# Reading a nanobody interface, edit by edit

The target was a bacterial protein containing a cyclic nucleotide-binding domain, and the binder was a nanobody (VHH) of 115 residues. All structures and outcomes described here are computed predictions, and none comes from an assay.

Target sequence: MSELARIETVVFLQSVDVFSYCKAEEVLRIAAIAQERSVAAGEKIYSANEPAEAMFCVVRGSVKVEPGNGETKIVGPLATFGGVDILRSRLRTTSATAETDTLLLAIESDDLFDLLSNNIEIVKALFRHLIERFQHE

Starting nanobody: QVQLVESGGGLVQAGGSLRLSCAASGFTGPPIVTAWYRQAPGKEREWVAAINLRNGYTKYADSVKGRFTISRDNAKNTVYLQMNSLKPEDTAVYYCYVDDDEDYWGQGTQVTVSA

This is the structural model for those sequences.
């Protein structure tokens, strides 16, 4: 059963950091391919070396992301995880486990790439996010 | 240098209120999301609240909904956590956090709620 109303999903996604430069109509298209996933505390979301098939936004709760050779990261609401793997490689480089009961929005990689291939403005918004995040280093 | 400095913690009786501040400096572009976490003795750090600094959208942990309010003053590069109706289980060190090119944490501010 869906926990989020459609309008709530759109408002939430507009506030997610990676989508911050998307226009409202672009966020509507992202919302159309997002699927709710509830995970219990301690449940593994994915493991290293599995195929990378989705990226995730945290709606409620928190997720522990454990890299193979880096610091453990805690991901909370308004942040995303798992997106780098589907862009950079076909396999997970990290493991992700729910720390608390967690509600996610999952965006499957095939759906995302189909959306991007038809929506250059979304691609430009995602690039703007990356540029603004890292250009001051 | 990026710095996050929390302030406003202290000792308060149950039912009381405190307002925490997180002042940010050294960012060359504005961070997009700021969050508060807390860590009680003997427990793991837990997420409390987050705010998107561009549009003001907020999310809260279930344990604090209706009691805590996160807000911002972008002109001062400061994020606040207004904590009302405090309970002894809210006792913890509160940290502000920004996920930018790296994880940035403040030093933490102690909140102690006596019965």
């Amino acid at each position: 059963m869906s926990e989020l109303a459609r309008i709530e999903t759109v408002v939430f996604l507009q506030s997610v950091d990676v989508f911050s430069y998307c226009k409202a109509e672009e966020v509507l298209r992202i919302a159309a391919i997002a699927q709710e996933r509830s995970v219990a505390a301690g449940e593994k979301i994915y493991s290293a070396n599995e195929p990378a098939e989705a990226m995730f936004c945290v709606v409620r709760g928190s997720v522990k992301v454990e890299p193979g050779n880096g610091e453990t990261k805690i991901v909370g609401p308004l942040a995303t995880f798992g997106g780098v793997d589907i862009l950079r490689s076909r396999l997970r480089t990290t493991s992700a486990t729910a720390e608390t009961d967690t509600l996610l929005l999952a965006i499957e990689s095939d759906d995302l790439f189909d959306l991007l291939s038809n929506n250059i403005e979304i691609v430009k918004a995602l690039f703007r996010h990356l540029i603004e995040r890292f250009q001051h280093e | 240098q990026v710095q996050l400095v929390e302030s406003g913690g202290g000792l308060v009786q149950a039912g009381g209120s405190l307002r925490l501040s997180c002042a940010a400096s050294g960012f060359t572009g504005p961070p997009i999301v700021t969050a508060w976490y807390r860590q009680a003795p003997g427990k793991e750090r837990e997420w409390v609240a987050a705010i998107n600094l561009r549009n003001g959208y907020t999310k809260y942990a279930d344990s604090v909904k209706g009691r805590f309010t996160i807000s911002r003053d972008n002109a001062k590069n400061t994020v606040y956590l207004q904590m009302n109706s405090l309970k002894p289980e809210d006792t913890a060190v509160y940290y502000c956090y920004v996920d930018d090119d790296e994880d940035y944490w403040g030093q933490g501010t102690q909140v102690t709620v006596s019965a």

Residues are numbered sequentially along each chain, without an antibody numbering scheme.

The site on the target included a helical stretch bearing V11, F12, Q14 and S15, followed by a loop with D17, S20 and Y21. It also took in the strands and loops around V59 to S62 and K73 to A79, and the region from E132 to H136 near the C-terminus. The nanobody faced this surface with all three CDR loops and part of its framework.

Each candidate was made from the current lead, meaning the best design up to that point, and was compared with it. The starting nanobody was the first lead.

## 1. D99L

The CDR3 edit D99L was predicted to bind far worse. The binder's D99 had formed salt bridges with target K73 and R133, although it also lay close to the like-charged target D17. With leucine there, the complex could not be modelled with confidence. Losing the salt bridges plausibly cost more, in this sequence, than relieving the repulsion gained. The starting design remained the lead.

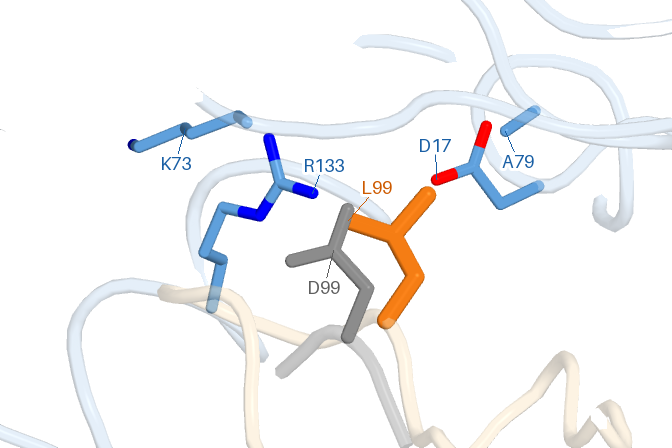
D99L is shown with target D17, K73, A79 and R133, with the old side chain in gray, the new one in orange and the target's residues in blue. The close-ups each come from a single predicted structure, whose polar contacts are dashed; the discussion ignores those that don't recur across predictions.

## 2. N52D

In CDR2, N52D was predicted to be severely damaging. The binder's N52 had rested against target S15 and hydrogen-bonded to its backbone, whereas the variant had no reliable placement on the target. Aspartate has nearly the shape of asparagine, but it is charged and its side chain cannot donate a hydrogen bond. The position may therefore have needed a neutral donor. The edit was dropped.

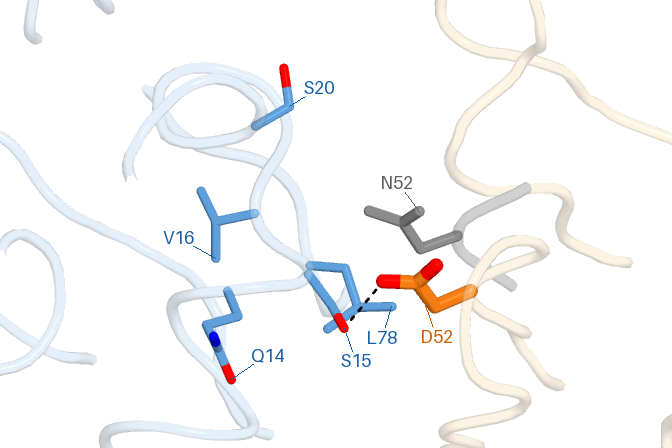
N52D is shown near target Q14, S15, S20 and L78.

## 3. I32S, D99L, D100A and D101Q

This candidate combined I32S in CDR1 with D99L, D100A and D101Q in CDR3, and it was predicted to bind far better. The binder's I32 had leaned on target D17 and S20, while S32 hydrogen-bonded to target D17 and R133. Binder L99 gave up the aspartate's salt bridges and lay against D17. A100 kept the backbone hydrogen bond to target R133, and Q101 kept the contact with target F134.

Elsewhere, binder Y37 gained a hydrogen bond to the backbone of target G76, binder R54 gained one to target S20, and binder W47 reached target R60. Binder K59 lost its contact with target L78.

A polar residue at 32 and a less acidic CDR3 may together have suited the surface around D17, but this comparison could not credit any single edit. D99L had been damaging alone, so its effect evidently depended on the surrounding sequence. All four edits were carried forward.

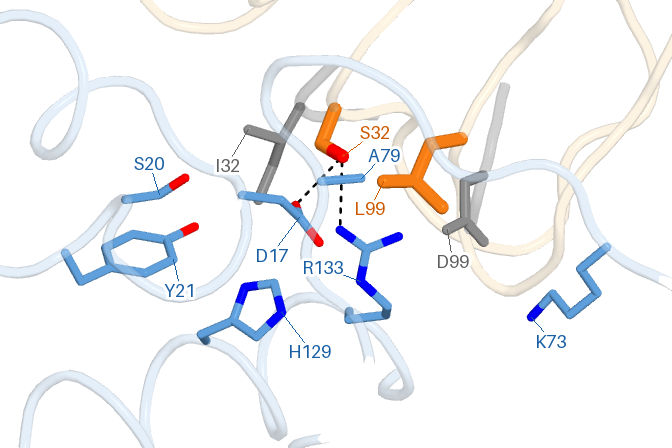
I32S and D99L are shown among target residues including D17, S20, K73 and R133.

## 4. Y97W

Y97W, in CDR3, was predicted to be advantageous. The binder's tyrosine had only grazed target I74, and the tryptophan brushed both I74 and A79. A larger ring may have covered this nonpolar patch more fully, though such light contacts explain little. The candidate became the current lead.

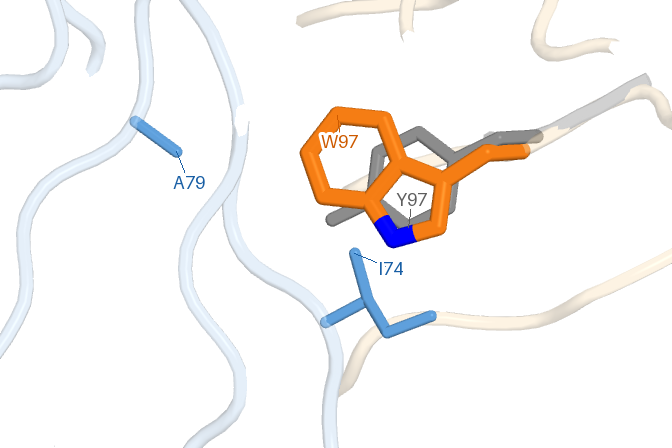
Y97W is shown beside target I74 and A79.

## 5. N55Q

The CDR2 edit N55Q gave a candidate predicted to bind much worse. Like N55, the binder's Q55 hydrogen-bonded to target S15, and it also reached the backbone of target Q14. However, the hydrogen bonds from binder S32 to target D17 and from binder R54 to target S20 disappeared. The longer side chain may have shifted the neighbouring loops, a reminder that a local gain has to be weighed against the whole interface. N55 was kept.

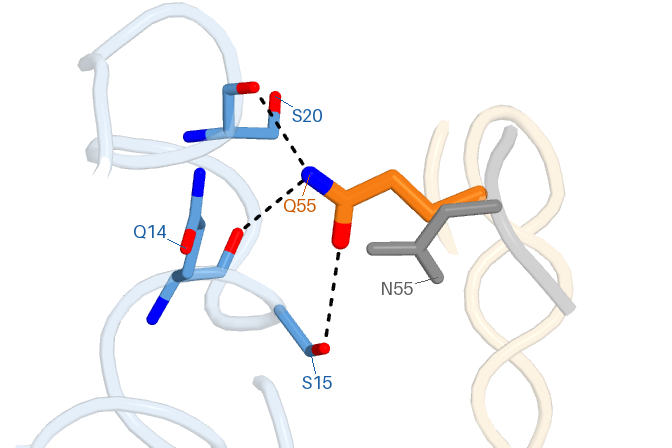
N55Q is shown with target Q14, S15 and S20.

## 6. N55S, Y57R, E102R and D103I

Together, N55S and Y57R in CDR2 and E102R and D103I in CDR3 were predicted to be highly damaging. In the current lead, binder N55 hydrogen-bonded to target S15, and binder Y57 lay across target V11, F12, S15 and L78. Binder D103 formed a salt bridge with target K73, while binder E102 had no consistent partner.

The variant yielded no dependable model of the complex. Putting a charge in place of an aromatic ring on a largely hydrophobic patch was one plausible cause, but the edits could not be separated. None was adopted.

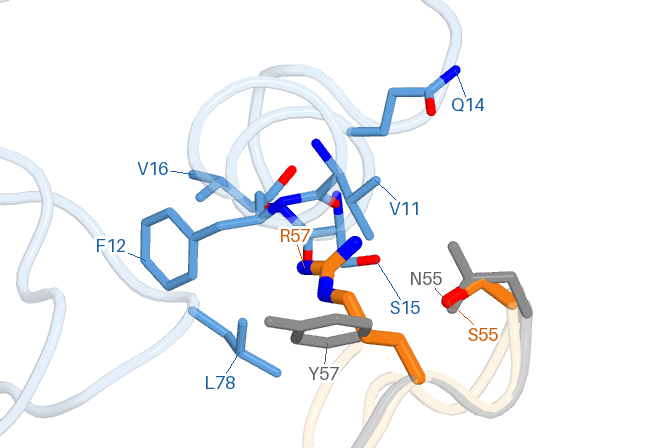
Y57R and N55S are shown near target V11, F12, S15 and L78, with the variant laid onto the earlier design's pose.

## 7. Y57A, K59N, L99F and E102P

A candidate carrying Y57A and K59N in CDR2, with L99F and E102P in CDR3, was predicted to bind far worse. Its position on the target was uncertain, so only the old contacts offered clues. Alanine removed the binder's Y57 ring from the patch around target F12 and L78, and asparagine shortened binder K59, which had lain along target F12 and V59. Phenylalanine added bulk where binder L99 met target D17, and proline could have constrained CDR3 even though E102 made no lasting contact. Any of these might have contributed, and the lead was unchanged.

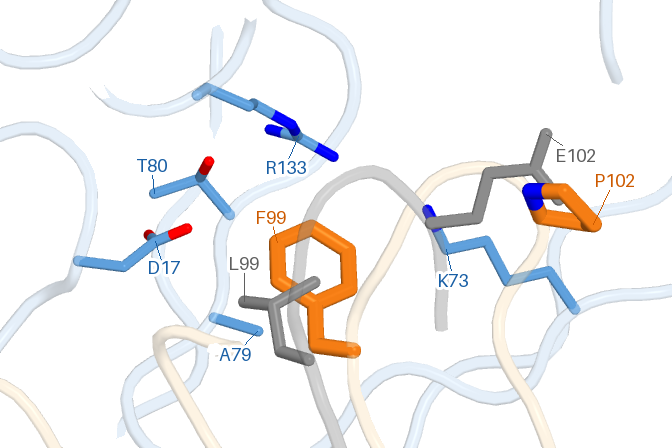
L99F and E102P are shown with target residues including D17, K73 and R133.

## 8. T28S

T28S, in CDR1, was predicted to be tolerated, with essentially no change in binding. The binder's T28 had skimmed target Q135, and S28 skimmed target H136 and E137 instead. Binder P30 also came to rest on H136. Losing a methyl group at the rim of the interface apparently mattered little, and the current lead kept T28.

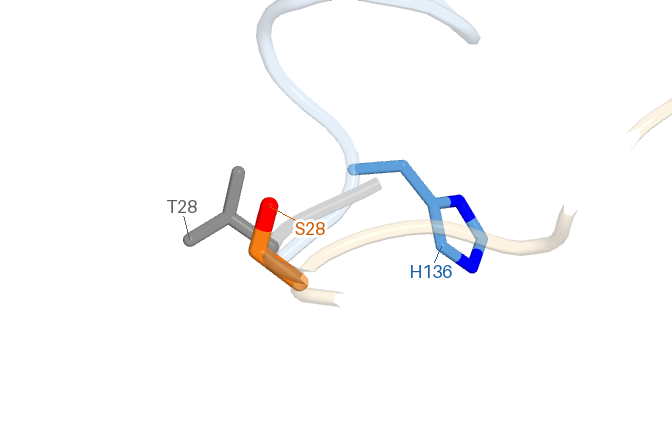
T28S is shown near target H136.

## 9. S32R

With S32R in CDR1, the nanobody was predicted to bind much worse. The binder's serine had hydrogen-bonded to target D17. Arginine formed a salt bridge with D17, but it also pressed against the like-charged target R133. Binder A100 lost its backbone hydrogen bond to R133, and binder R54 lost its hydrogen bond to target S20. A small neutral hydroxyl probably fitted between the opposite charges of D17 and R133 more easily than a long cation did. S32 stayed.

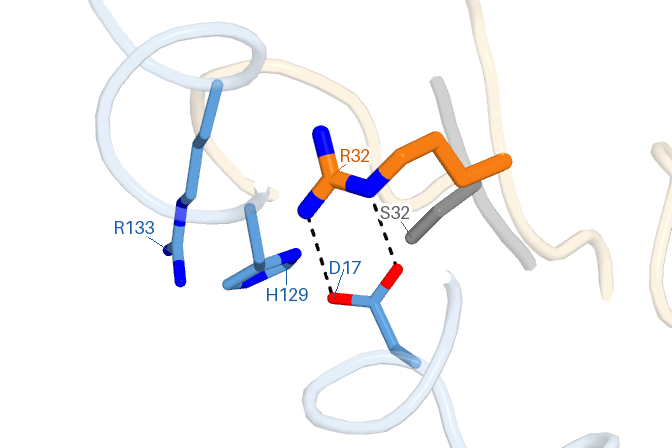
S32R is shown with target D17, H129 and R133.

## 10. N52Y

The CDR2 edit N52Y was predicted to be very damaging. It removed the binder amide that had hydrogen-bonded to the backbone of target S15, and no convincing bound arrangement emerged. Tyrosine may simply have been too large for this spot. Taken with N52D, the result suggested that the position needed both the compact shape and the neutral amide of asparagine, which was retained.

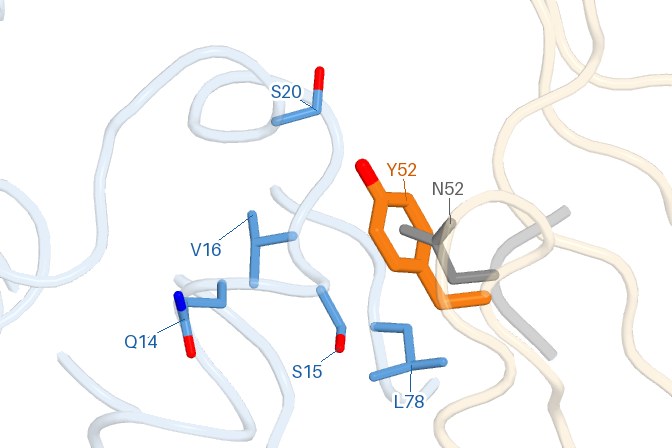
N52Y is shown near target Q14, S15, S20 and L78.

## 11. S32H, I51W, N55H and Q101D

The combination of S32H in CDR1, I51W and N55H in CDR2, and Q101D in CDR3 was predicted to bind far worse. In the current lead, binder S32 and N55 hydrogen-bonded to target D17 and S15 respectively, and binder I51 made only glancing contact with target L78. Binder Q101 lay against target R133 and F134, with a backbone hydrogen bond to R133.

The variant could not be placed reliably. Its new rings may have crowded the interface, or the added acid may have been unfavorable, but no individual cause could be assigned. The set was discarded.

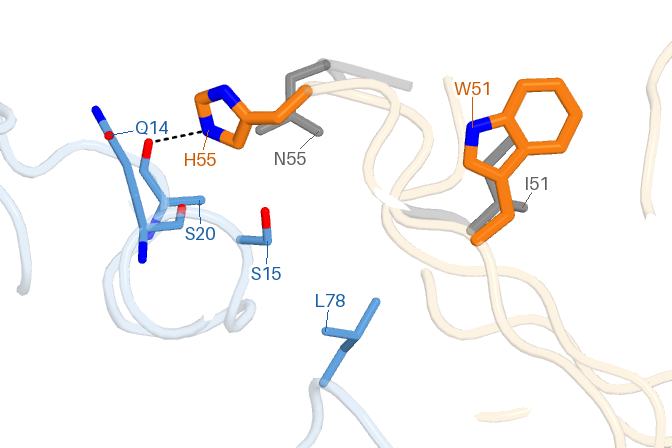
N55H and I51W are shown with target Q14, S15, S20 and L78.

## 12. D103I

On its own, the CDR3 edit D103I was predicted to bind better. The binder's D103 had formed a salt bridge with target K73, and I103 packed against that lysine instead. Binder W97 gained a hydrogen bond to the backbone of target I74, while binder R54 lost its bond to target S20.

Lysine has a long hydrocarbon stem, and covering it can be worth more than an exposed salt bridge, whose partners must shed water to pair. That may have applied here. The result also suggested that D103I had not been the main problem in candidate 6. This design became the current lead.

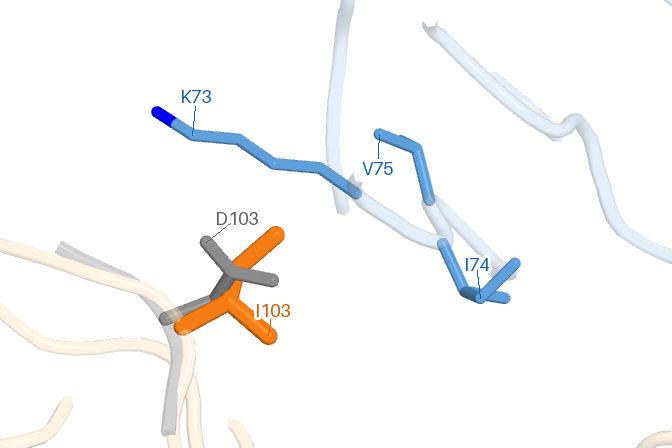
D103I is shown beside target K73, I74 and V75.

## 13. A100D

Restoring the original aspartate in CDR3 with A100D was predicted to be damaging. Both alanine and aspartate made only slight contact with target R133, and no salt bridge formed. Binder T28 gained contact with target H136, and binder R54 regained its hydrogen bond to target S20 but stopped packing on target Y21.

These shifts did not clearly explain the outcome, though an acid without a partner may have been a burden. The comparison did isolate a predicted preference for alanine over aspartate in this background, and A100 was kept.

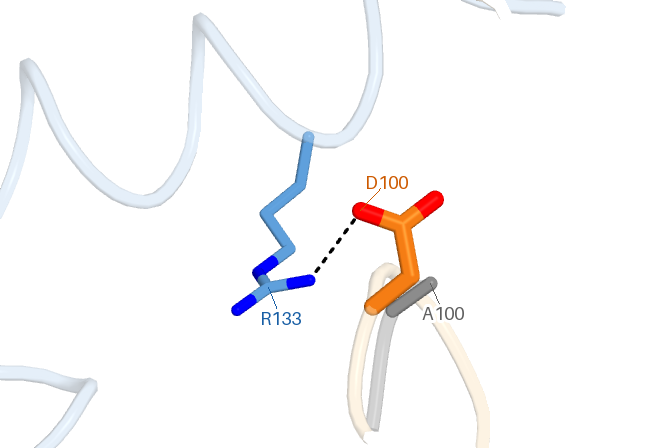
A100D is shown next to target R133.

## 14. R54G, Y57R, L99D and Q101D

R54G and Y57R in CDR2, joined by L99D and Q101D in CDR3, were predicted to bind far worse. Binder R54 had packed on and hydrogen-bonded to target Y21, whereas glycine scarcely reached target S20 and Y21. Binder R57 lay on target Q14 and S15, abandoning the tyrosine's contacts with V11, F12 and L78. Binder D99 formed a salt bridge with target R133 but sat close to the like-charged D17. Binder D101 lost the contact with target F134 and only brushed R133.

Elsewhere, binder V33 met target D17, and binder R45 met target I74 and formed a salt bridge with target E99. Binder W47, N55 and K59 lost their respective contacts with target R60, S15 and V59. The new salt bridges apparently could not offset such widespread losses, though no single edit could be blamed. The lead stood.

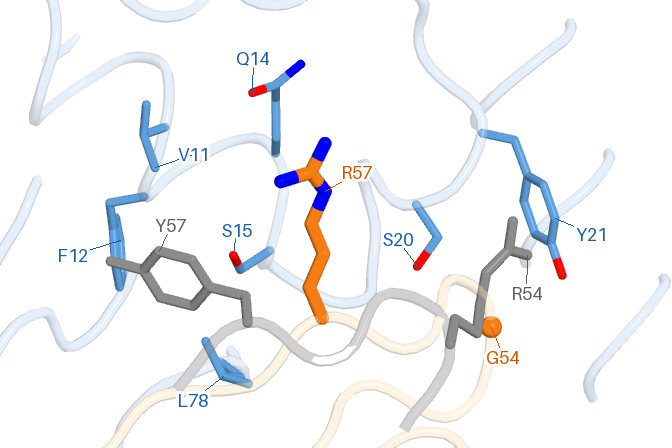
Y57R and R54G are shown with target residues including V11, F12, S15, Y21 and L78.

## 15. P30Y

In CDR1, P30Y was predicted to bind about as well as the current lead. The binder's P30 had just grazed target E132. Y30 formed a backbone-to-backbone hydrogen bond with E132, and it also packed on and hydrogen-bonded to target E137. These additions brought no predicted benefit, perhaps because chain ends tend to be mobile and exposed to water. The edit was not carried forward.

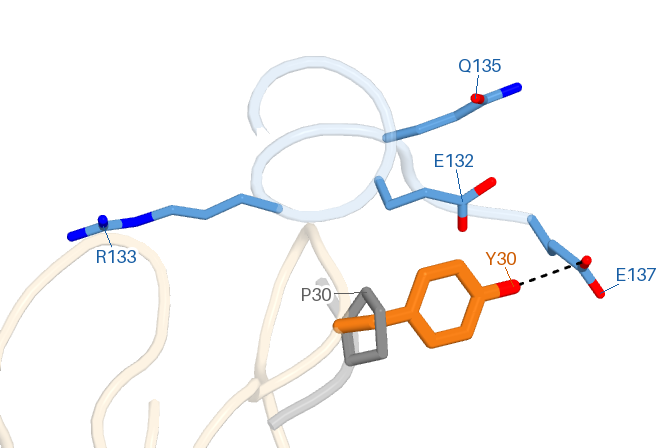
P30Y is shown with target E132, R133, Q135 and E137.

## The final design

The best design overall was candidate 12, which carried I32S, Y97W, D99L, D100A, D101Q and D103I. It was predicted to bind far better than the starting nanobody, and its interface was modelled with confidence.

Final nanobody: QVQLVESGGGLVQAGGSLRLSCAASGFTGPPSVTAWYRQAPGKEREWVAAINLRNGYTKYADSVKGRFTISRDNAKNTVYLQMNSLKPEDTAVYYCWVLAQEIYWGQGTQVTVSA

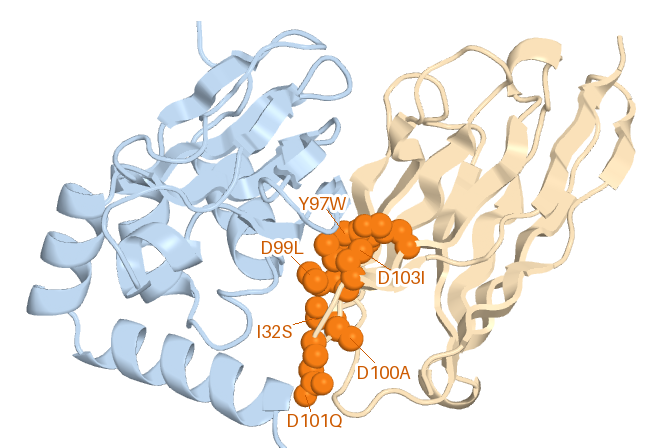
The whole final complex is shown with the target in pale blue, the binder in pale orange and the side chains that differ from the start as orange spheres.

## What this target wants from a binder

The predictions favored keeping CDR2 intact around target S15. Binder N52 and N55 supplied short, neutral amides, and the single replacements tried at either position were strongly damaging. Binder Y57 covered the patch of target V11, F12 and L78, with binder K59 on target F12 and V59 and binder R54 on target Y21. Keeping these three looked prudent, although they were changed only in combinations.

Near target D17 and R133, the predictions favored a small polar residue at binder position 32, along with L99, A100 and Q101 in place of the run of aspartates. Leucine at 99 was favored only as part of that set.

Along target K73 and I74, the preferred binder residues were a large aromatic at 97 and a hydrophobic side chain at 103, with binder E102 providing a salt bridge to K73 in the final model. The binder's framework residues Y37, W47 and W105, never varied, contacted target I74 and the surface around R60 and P77.

The predictions argued against added bulk or charge at binder position 52, a longer side chain at 55, a large cation at 32 and an acid at 100. Edits at 28 and 30, facing the target's C-terminus, offered no predicted gain. Throughout, a new salt bridge or hydrogen bond was by itself a poor guide to better predicted binding.